Editing a nanobody against the leucine-responsive regulatory protein

The nanobody covers a surface of the leucine-responsive regulatory protein from Pseudomonadota that runs from a helix, through a short loop, to the exposed edge of a strand.

Target sequence: MQLDDFDKKILELMQKNSRIPTETIAEQIGLSTSAVQRRLKKMREEKVILNEIVVVAPQYLTHTMTFIAGMEIERDNYEVLARFKAWAKAKDNIQQIYYVTGQVDLMIVVTAADAVAYDAFIELLMQENPQIQRVKTHVVLDKPKQSFYVPLKEAQQ

Starting nanobody: QVQLVESGGRLVQTGGSLRLSCAASGDTLSIYRMGWFRQAPGKEREFVAAINWDDGRTYYADSVAGRFTISRDNAKNTVALQMNSLKPEDTAIYYCAARLRELSTGTRSYWGQGTQVTVSS

The target's helix presents E123, M126 and Q127, its loop P130, and its strand Q133 to T137. The nanobody meets them with CDR1, CDR3 and part of its framework. Numbering is sequential along each chain, rather than by an antibody scheme. All structures and outcomes here come from computer prediction, and none is measured. Every edit is to the binder, and each design is compared with the parent sequence, the best so far.

1. Q: Binder R33 in CDR1 forms a salt bridge with target E123, while R101 and E102 in CDR3 pair with target D119 and R134. Does R33→Y + R101→H + E102→A give better predicted affinity than the parent sequence has?

A: No, predicted affinity is far poorer, and the model cannot place the binder reliably. Removing these charge pairs together is a plausible cause, though their separate costs are unknown.

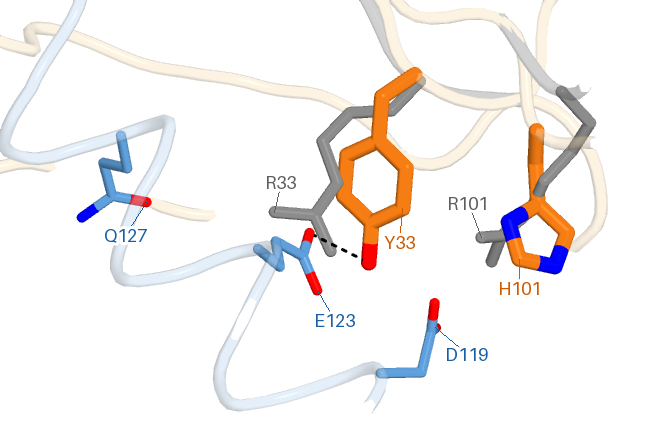
R33→Y + R101→H near target D119, E123 and Q127, with old side chains in gray, new ones in orange and target residues in blue. The close-ups each come from a single predicted structure, whose polar contacts are dashed; only those that persist from model to model count as bonds in the text.

2. Q: Binder Y32 in CDR1 hydrogen-bonds to target E123, and S109 in CDR3 pairs its backbone with that of target Q133. Evaluate the effect of Y32→R + S109→E on modelled affinity.

A: Modelled affinity decreases sharply, and no dependable complex emerges. Arginine might seem a good partner for target E123, but the glutamate arriving with it may sit badly beside the backbone carbonyls of the target's loop.

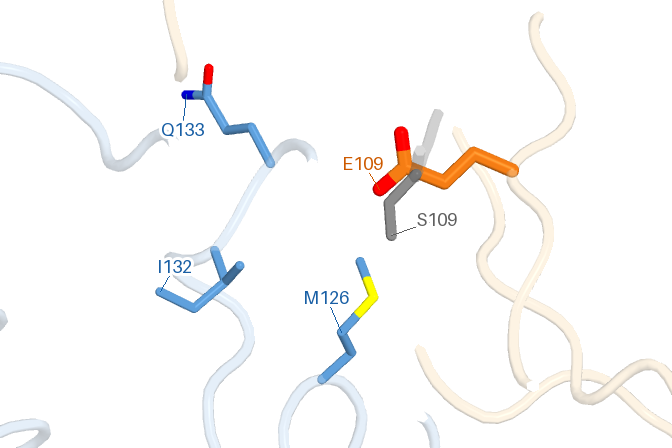
S109→E beside target M126, I132 and Q133.

3. Q: Binder Y32 and R33 both engage target E123. Does Y32→K + R33→P do anything to predicted binding?

A: Yes, it weakens predicted binding greatly, leaving the binder's position uncertain. Proline cannot form a salt bridge and may distort CDR1, and a lysine next door apparently does not compensate.

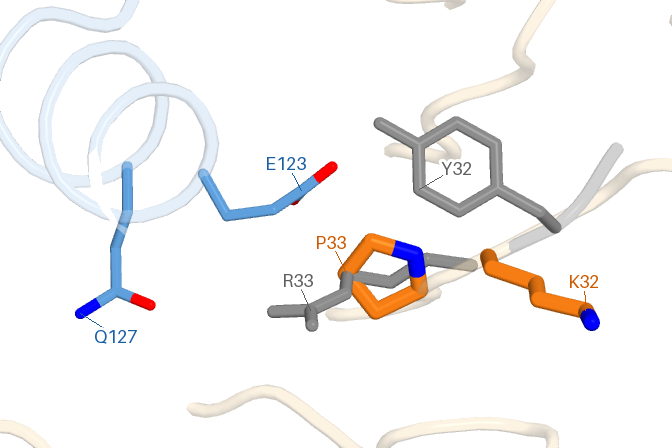
Y32→K + R33→P near target E123 and Q127.

4. Q: Binder R33 and R99 form salt bridges with target E123. In CDR3, R99 and T107 rest against target M126, and T107 pairs its backbone with target V135. Predict the outcome of R33→H + R99→V + T107→D on complex formation.

A: Complex formation is predicted to be strongly disfavoured, with no trustworthy structure. Target E123 probably loses its positive partners, while aspartate brings a charge to a greasy patch.

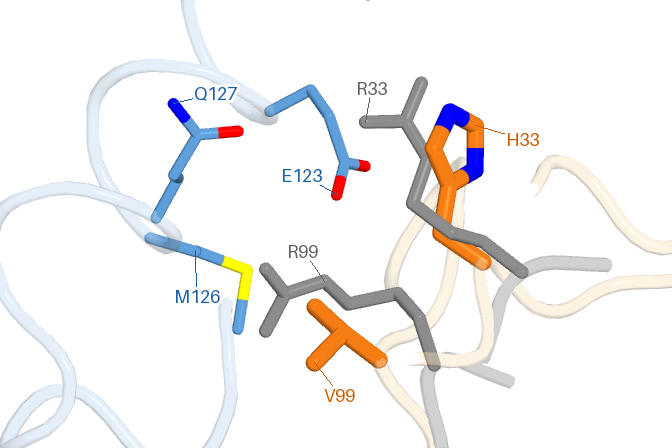
R33→H + R99→V, laid onto the parent's pose, with target E123, M126 and Q127.

5. Q: Binder Y32 hydrogen-bonds to target E123, while S104 in CDR3 makes no lasting contact. Does Y32→A + S104→N improve predicted affinity?

A: No, predicted affinity is far poorer, and the binder finds no convincing placement. Losing the aromatic ring may unsettle CDR1, although asparagine could also alter the shape of CDR3.

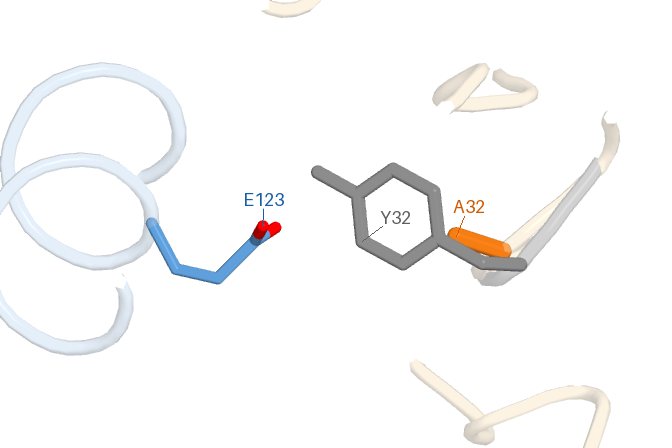
Y32→A, laid onto the parent's pose, with target E123.

6. Q: Binder R33 pairs with target E123, and T105 and S109 in CDR3 hydrogen-bond to the backbone of target T137 and Q133. Evaluate the effect of R33→N + T105→L + S109→W on computed affinity.

A: Computed affinity decreases steeply, and the arrangement of the complex is unresolved. The lost charge, the lost threonine hydroxyl and the bulk of tryptophan could each contribute.

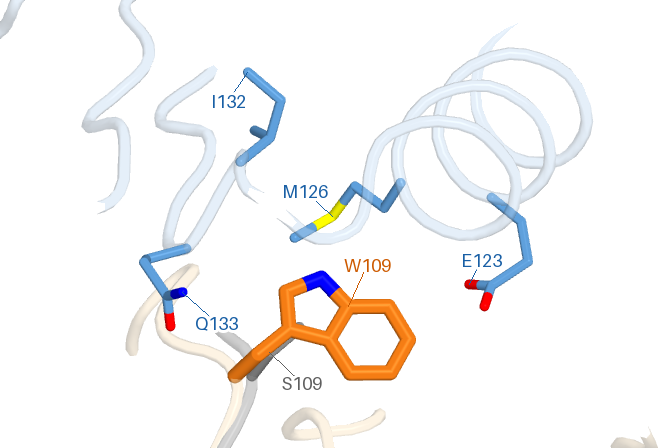
S109→W, laid onto the parent's pose, with target E123, M126, I132 and Q133.

7. Q: Binder G106 in CDR3 only grazes target V135 and K136. Does G106→E do anything to predicted binding?

A: Yes, it strengthens predicted binding, and this design becomes the parent sequence. The glutamate forms salt bridges with target R134 and K136 and lies against the lysine. Binder E102 gives up its bridge to R134, and binder T105 loses a hydrogen bond to target T137 while keeping its backbone pairing. The trade likely pays because alternate residues of a strand point the same way, letting one acid reach both positive side chains.

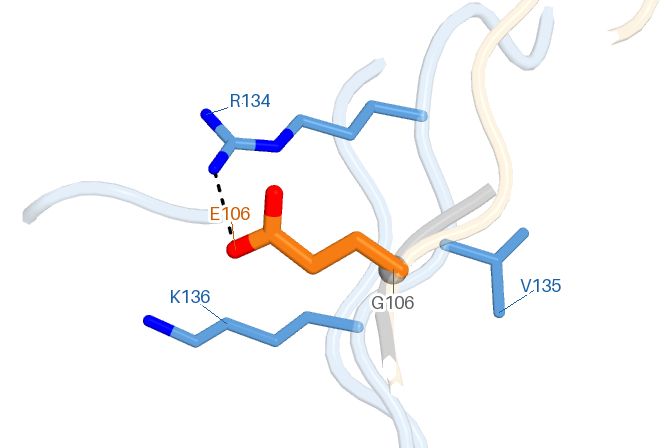
G106→E beside target R134, V135 and K136.

8. Q: Binder R33 pairs with target E123, while T105 and S109 make backbone bonds to target T137 and Q133. Predict the outcome of R33→E + T105→I + S109→T on complex formation.

A: Complex formation is predicted to be heavily disfavoured, and the modelled placement is unreliable. Repulsion between the new glutamate and target E123 is a natural suspect, but the other edits may matter too.

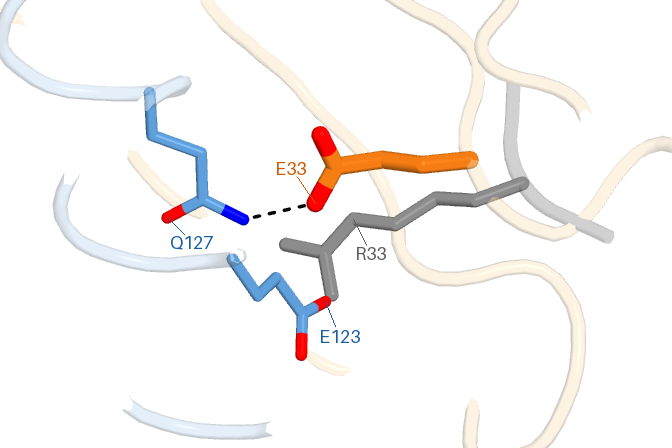
R33→E near target E123 and Q127.

9. Q: In CDR3, binder T107 touches target M126, R108 lies against the like-charged target R134, and the backbones of T107 and S109 pair with target V135 and Q133. Does T107→I + R108→K + S109→R give better predicted affinity?

A: Yes, predicted affinity is better, and these edits enter the parent sequence. Binder I107 and K108 keep their predecessors' contacts. Binder R109 retains its backbone pairing, adds hydrogen bonds to the backbone of target M126, N129 and I132, and leans on target M126 and P130. Arginine's broad, hydrogen-donating tip suits carbonyls exposed at the end of a helix. That may explain the gain, though no design isolates it.

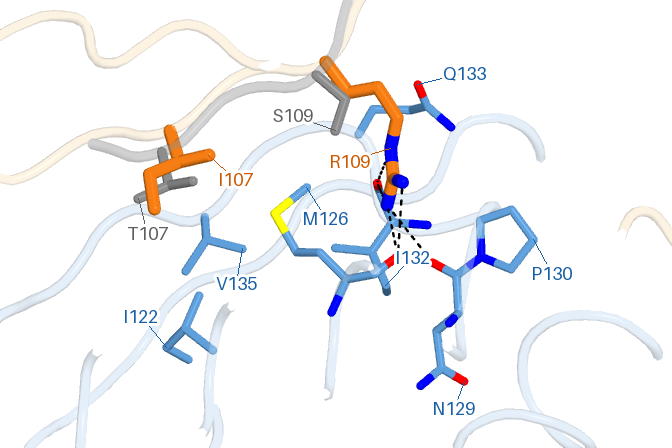
T107→I + S109→R among target I122, M126, N129, P130, I132, Q133 and V135.

10. Q: Binder E102 and L103 in CDR3 have no persistent contact with the target in the current parent sequence. Evaluate the effect of E102→L + L103→S on modelled affinity.

A: Modelled affinity increases, and both edits are carried forward. Binder L102 just brushes target R134, S103 stays clear, and I107 now nestles against target V135. These small changes do not readily explain the gain, which may come from how the loop sits.

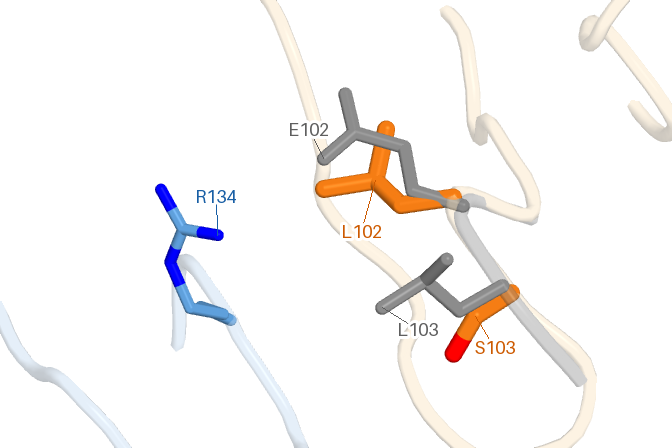
E102→L + L103→S near target R134.

11. Q: Binder E106 lies against target R134 and K136, with a salt bridge to R134, and I107 rests on target V135. Does E106→S + I107→F do anything to predicted binding?

A: Yes, it weakens predicted binding. The phenylalanine touches target I122, M126 and V135, and binder L102 settles against target R134. However, the serine only contacts target K136, and binder Y32 loses its hydrogen bond to target E123. The extra nonpolar contact apparently fails to repay the lost salt bridge, or the ring itself fits poorly.

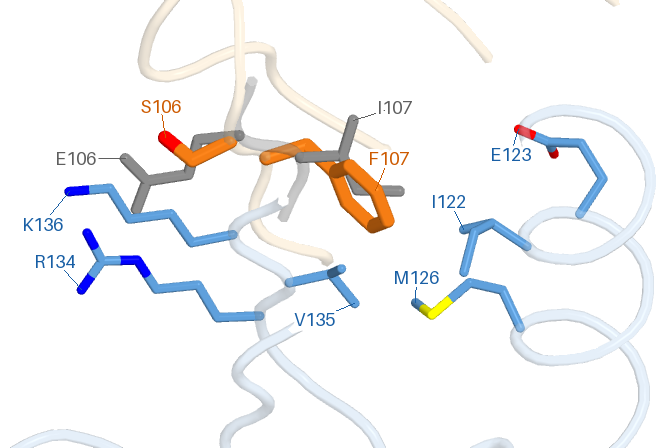
E106→S + I107→F with target I122, E123, M126, R134, V135 and K136.

12. Q: Binder I107 meets target V135 through both side chain and backbone. Predict the outcome of I107→Y on complex formation.

A: Complex formation is predicted to be disfavoured. The tyrosine keeps the backbone pairing and hydrogen-bonds to target D119, and binder T105 gains contact with target T137, but the side-chain fit against V135 disappears. Together with the phenylalanine design, this suggests that a compact side chain suits the position better than a ring.

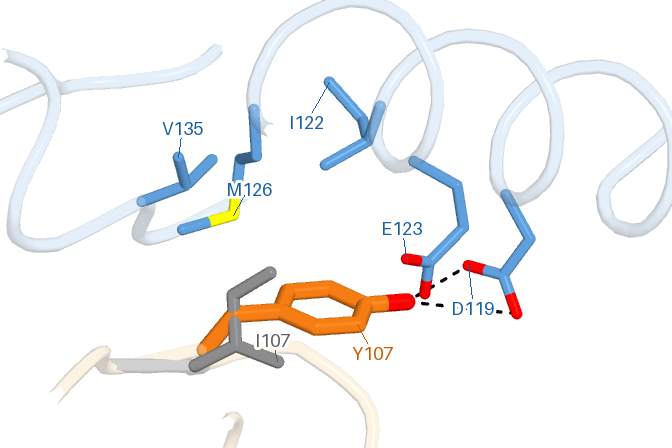
I107→Y with target D119, I122, E123, M126 and V135.

13. Q: Binder E106 contacts target K136 and forms a salt bridge with target R134, which binder K108 also touches despite their like charges. Does E106→I + K108→I give better predicted affinity?

A: No, predicted affinity is far poorer, and the model loses any firm placement. Whatever repulsion is relieved, the edits probably leave the strand's charged face against greasy side chains with no acidic partner.

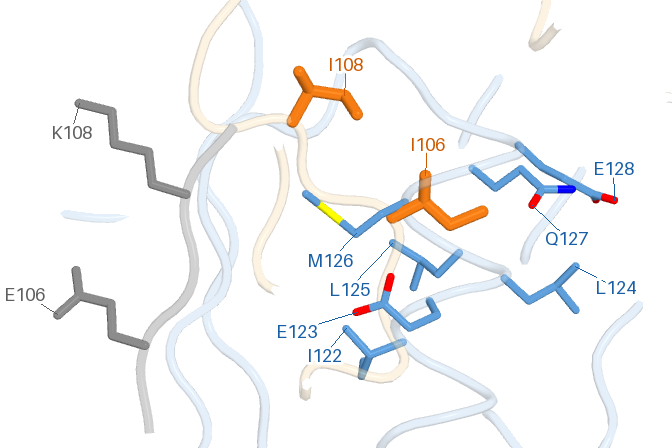
E106→I + K108→I, laid onto the parent's pose, with target residues I122 to E128.

14. Q: Binder R99 forms a salt bridge with target E123 and rests against target M126. Evaluate the effect of R99→L on computed affinity.

A: There is no discernible effect on computed affinity, and the parent sequence keeps its arginine. Leucine preserves the contact with target M126, and binder R109 gains contact with target Q133. The salt bridge goes, as do binder Y32's bond to target E123 and I107's fit against target V135. Covering the methionine may therefore matter more here than carrying a charge.

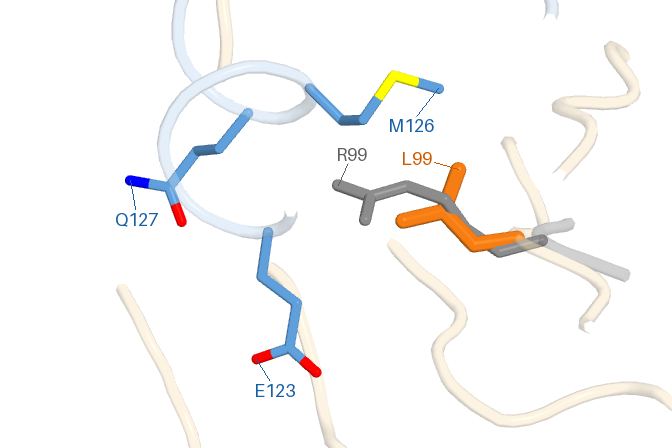
R99→L near target E123, M126 and Q127.

15. Q: Binder R99 contacts target E123 and M126, T105 pairs its backbone with target T137, and R109 hydrogen-bonds to the backbone of target M126, N129 and I132. Does R99→E + T105→V + R109→K do anything to predicted binding?

A: Yes, it weakens predicted binding greatly. The valine keeps its pairing and leans on target T137, but the glutamate hardly reaches target M126, and binder I107 loses its side-chain contact with target V135. The lysine still bonds to target M126 and Q133 but lets go of N129, P130 and I132. Its smaller tip and an acid near target E123 are both plausible causes.

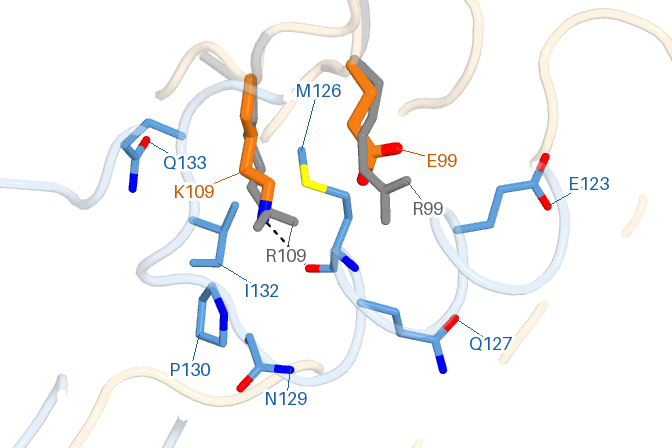
R99→E + R109→K with target E123, M126, Q127, N129, P130, I132 and Q133.

16. Q: Binder R33 and R99 pair with target E123, R99 also covers target M126, and L102 skims target R134. Predict the outcome of R33→T + R99→G + L102→F on complex formation.

A: Complex formation is predicted to be disfavoured. None of the new residues holds a lasting contact. Binder N52 picks up a hydrogen bond to target E123 and Y59 touches target Q127, but binder Y32 and R109 lose their bonds to target E123 and N129, respectively. The new contacts seem too little to replace the arginines.

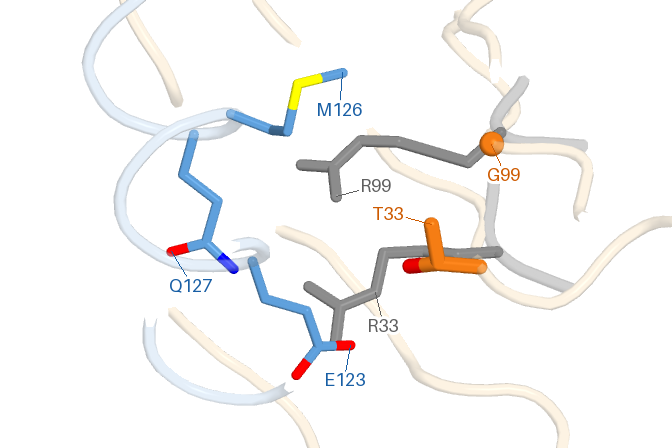
R33→T + R99→G near target E123, M126 and Q127.

The best overall is design 10, which carries E102→L + L103→S + G106→E + T107→I + R108→K + S109→R. It is predicted to bind far better than the starting nanobody, with a confidently modelled interface.

Final nanobody: QVQLVESGGRLVQTGGSLRLSCAASGDTLSIYRMGWFRQAPGKEREFVAAINWDDGRTYYADSVAGRFTISRDNAKNTVALQMNSLKPEDTAIYYCAARLRLSSTEIKRYWGQGTQVTVSS

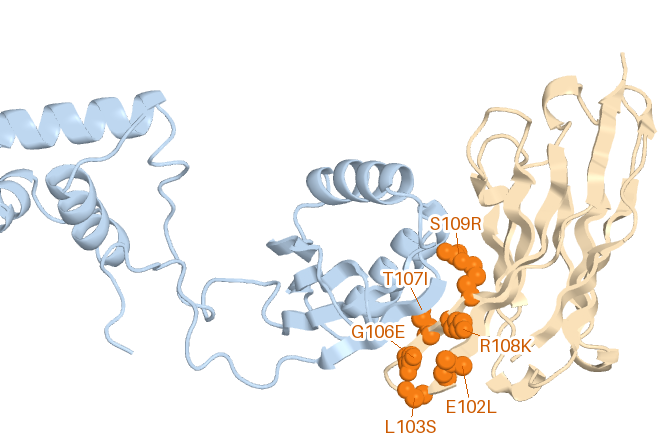
The whole final complex, with the target in pale blue, the binder in pale orange and side chains that differ from the start as orange spheres.

Against this target, the predictions favour a CDR3 whose backbone pairs with the target's strand through binder positions 105, 107 and 109. They favour an acid at 106 facing target R134 and K136, a compact nonpolar residue at 107 against target V135, and arginine at 109 reaching the backbone where the target's helix ends. Binder position 99 accepts arginine or leucine, both of which cover target M126.

Binder Y32 and R33 are best kept beside target E123, since every design that changes either fares worse, although always alongside other edits. The framework completes the modelled interface, untested by any edit: binder F37, R45, F47 and W111 meet target Q127 and P130 between them, and binder E44 pairs with target R83.

The predictions argue against an aromatic ring at binder position 107 and, from combined edits only, against removing the acid at 106, shortening 109 to lysine, or placing acids at 33 or 99 near target E123.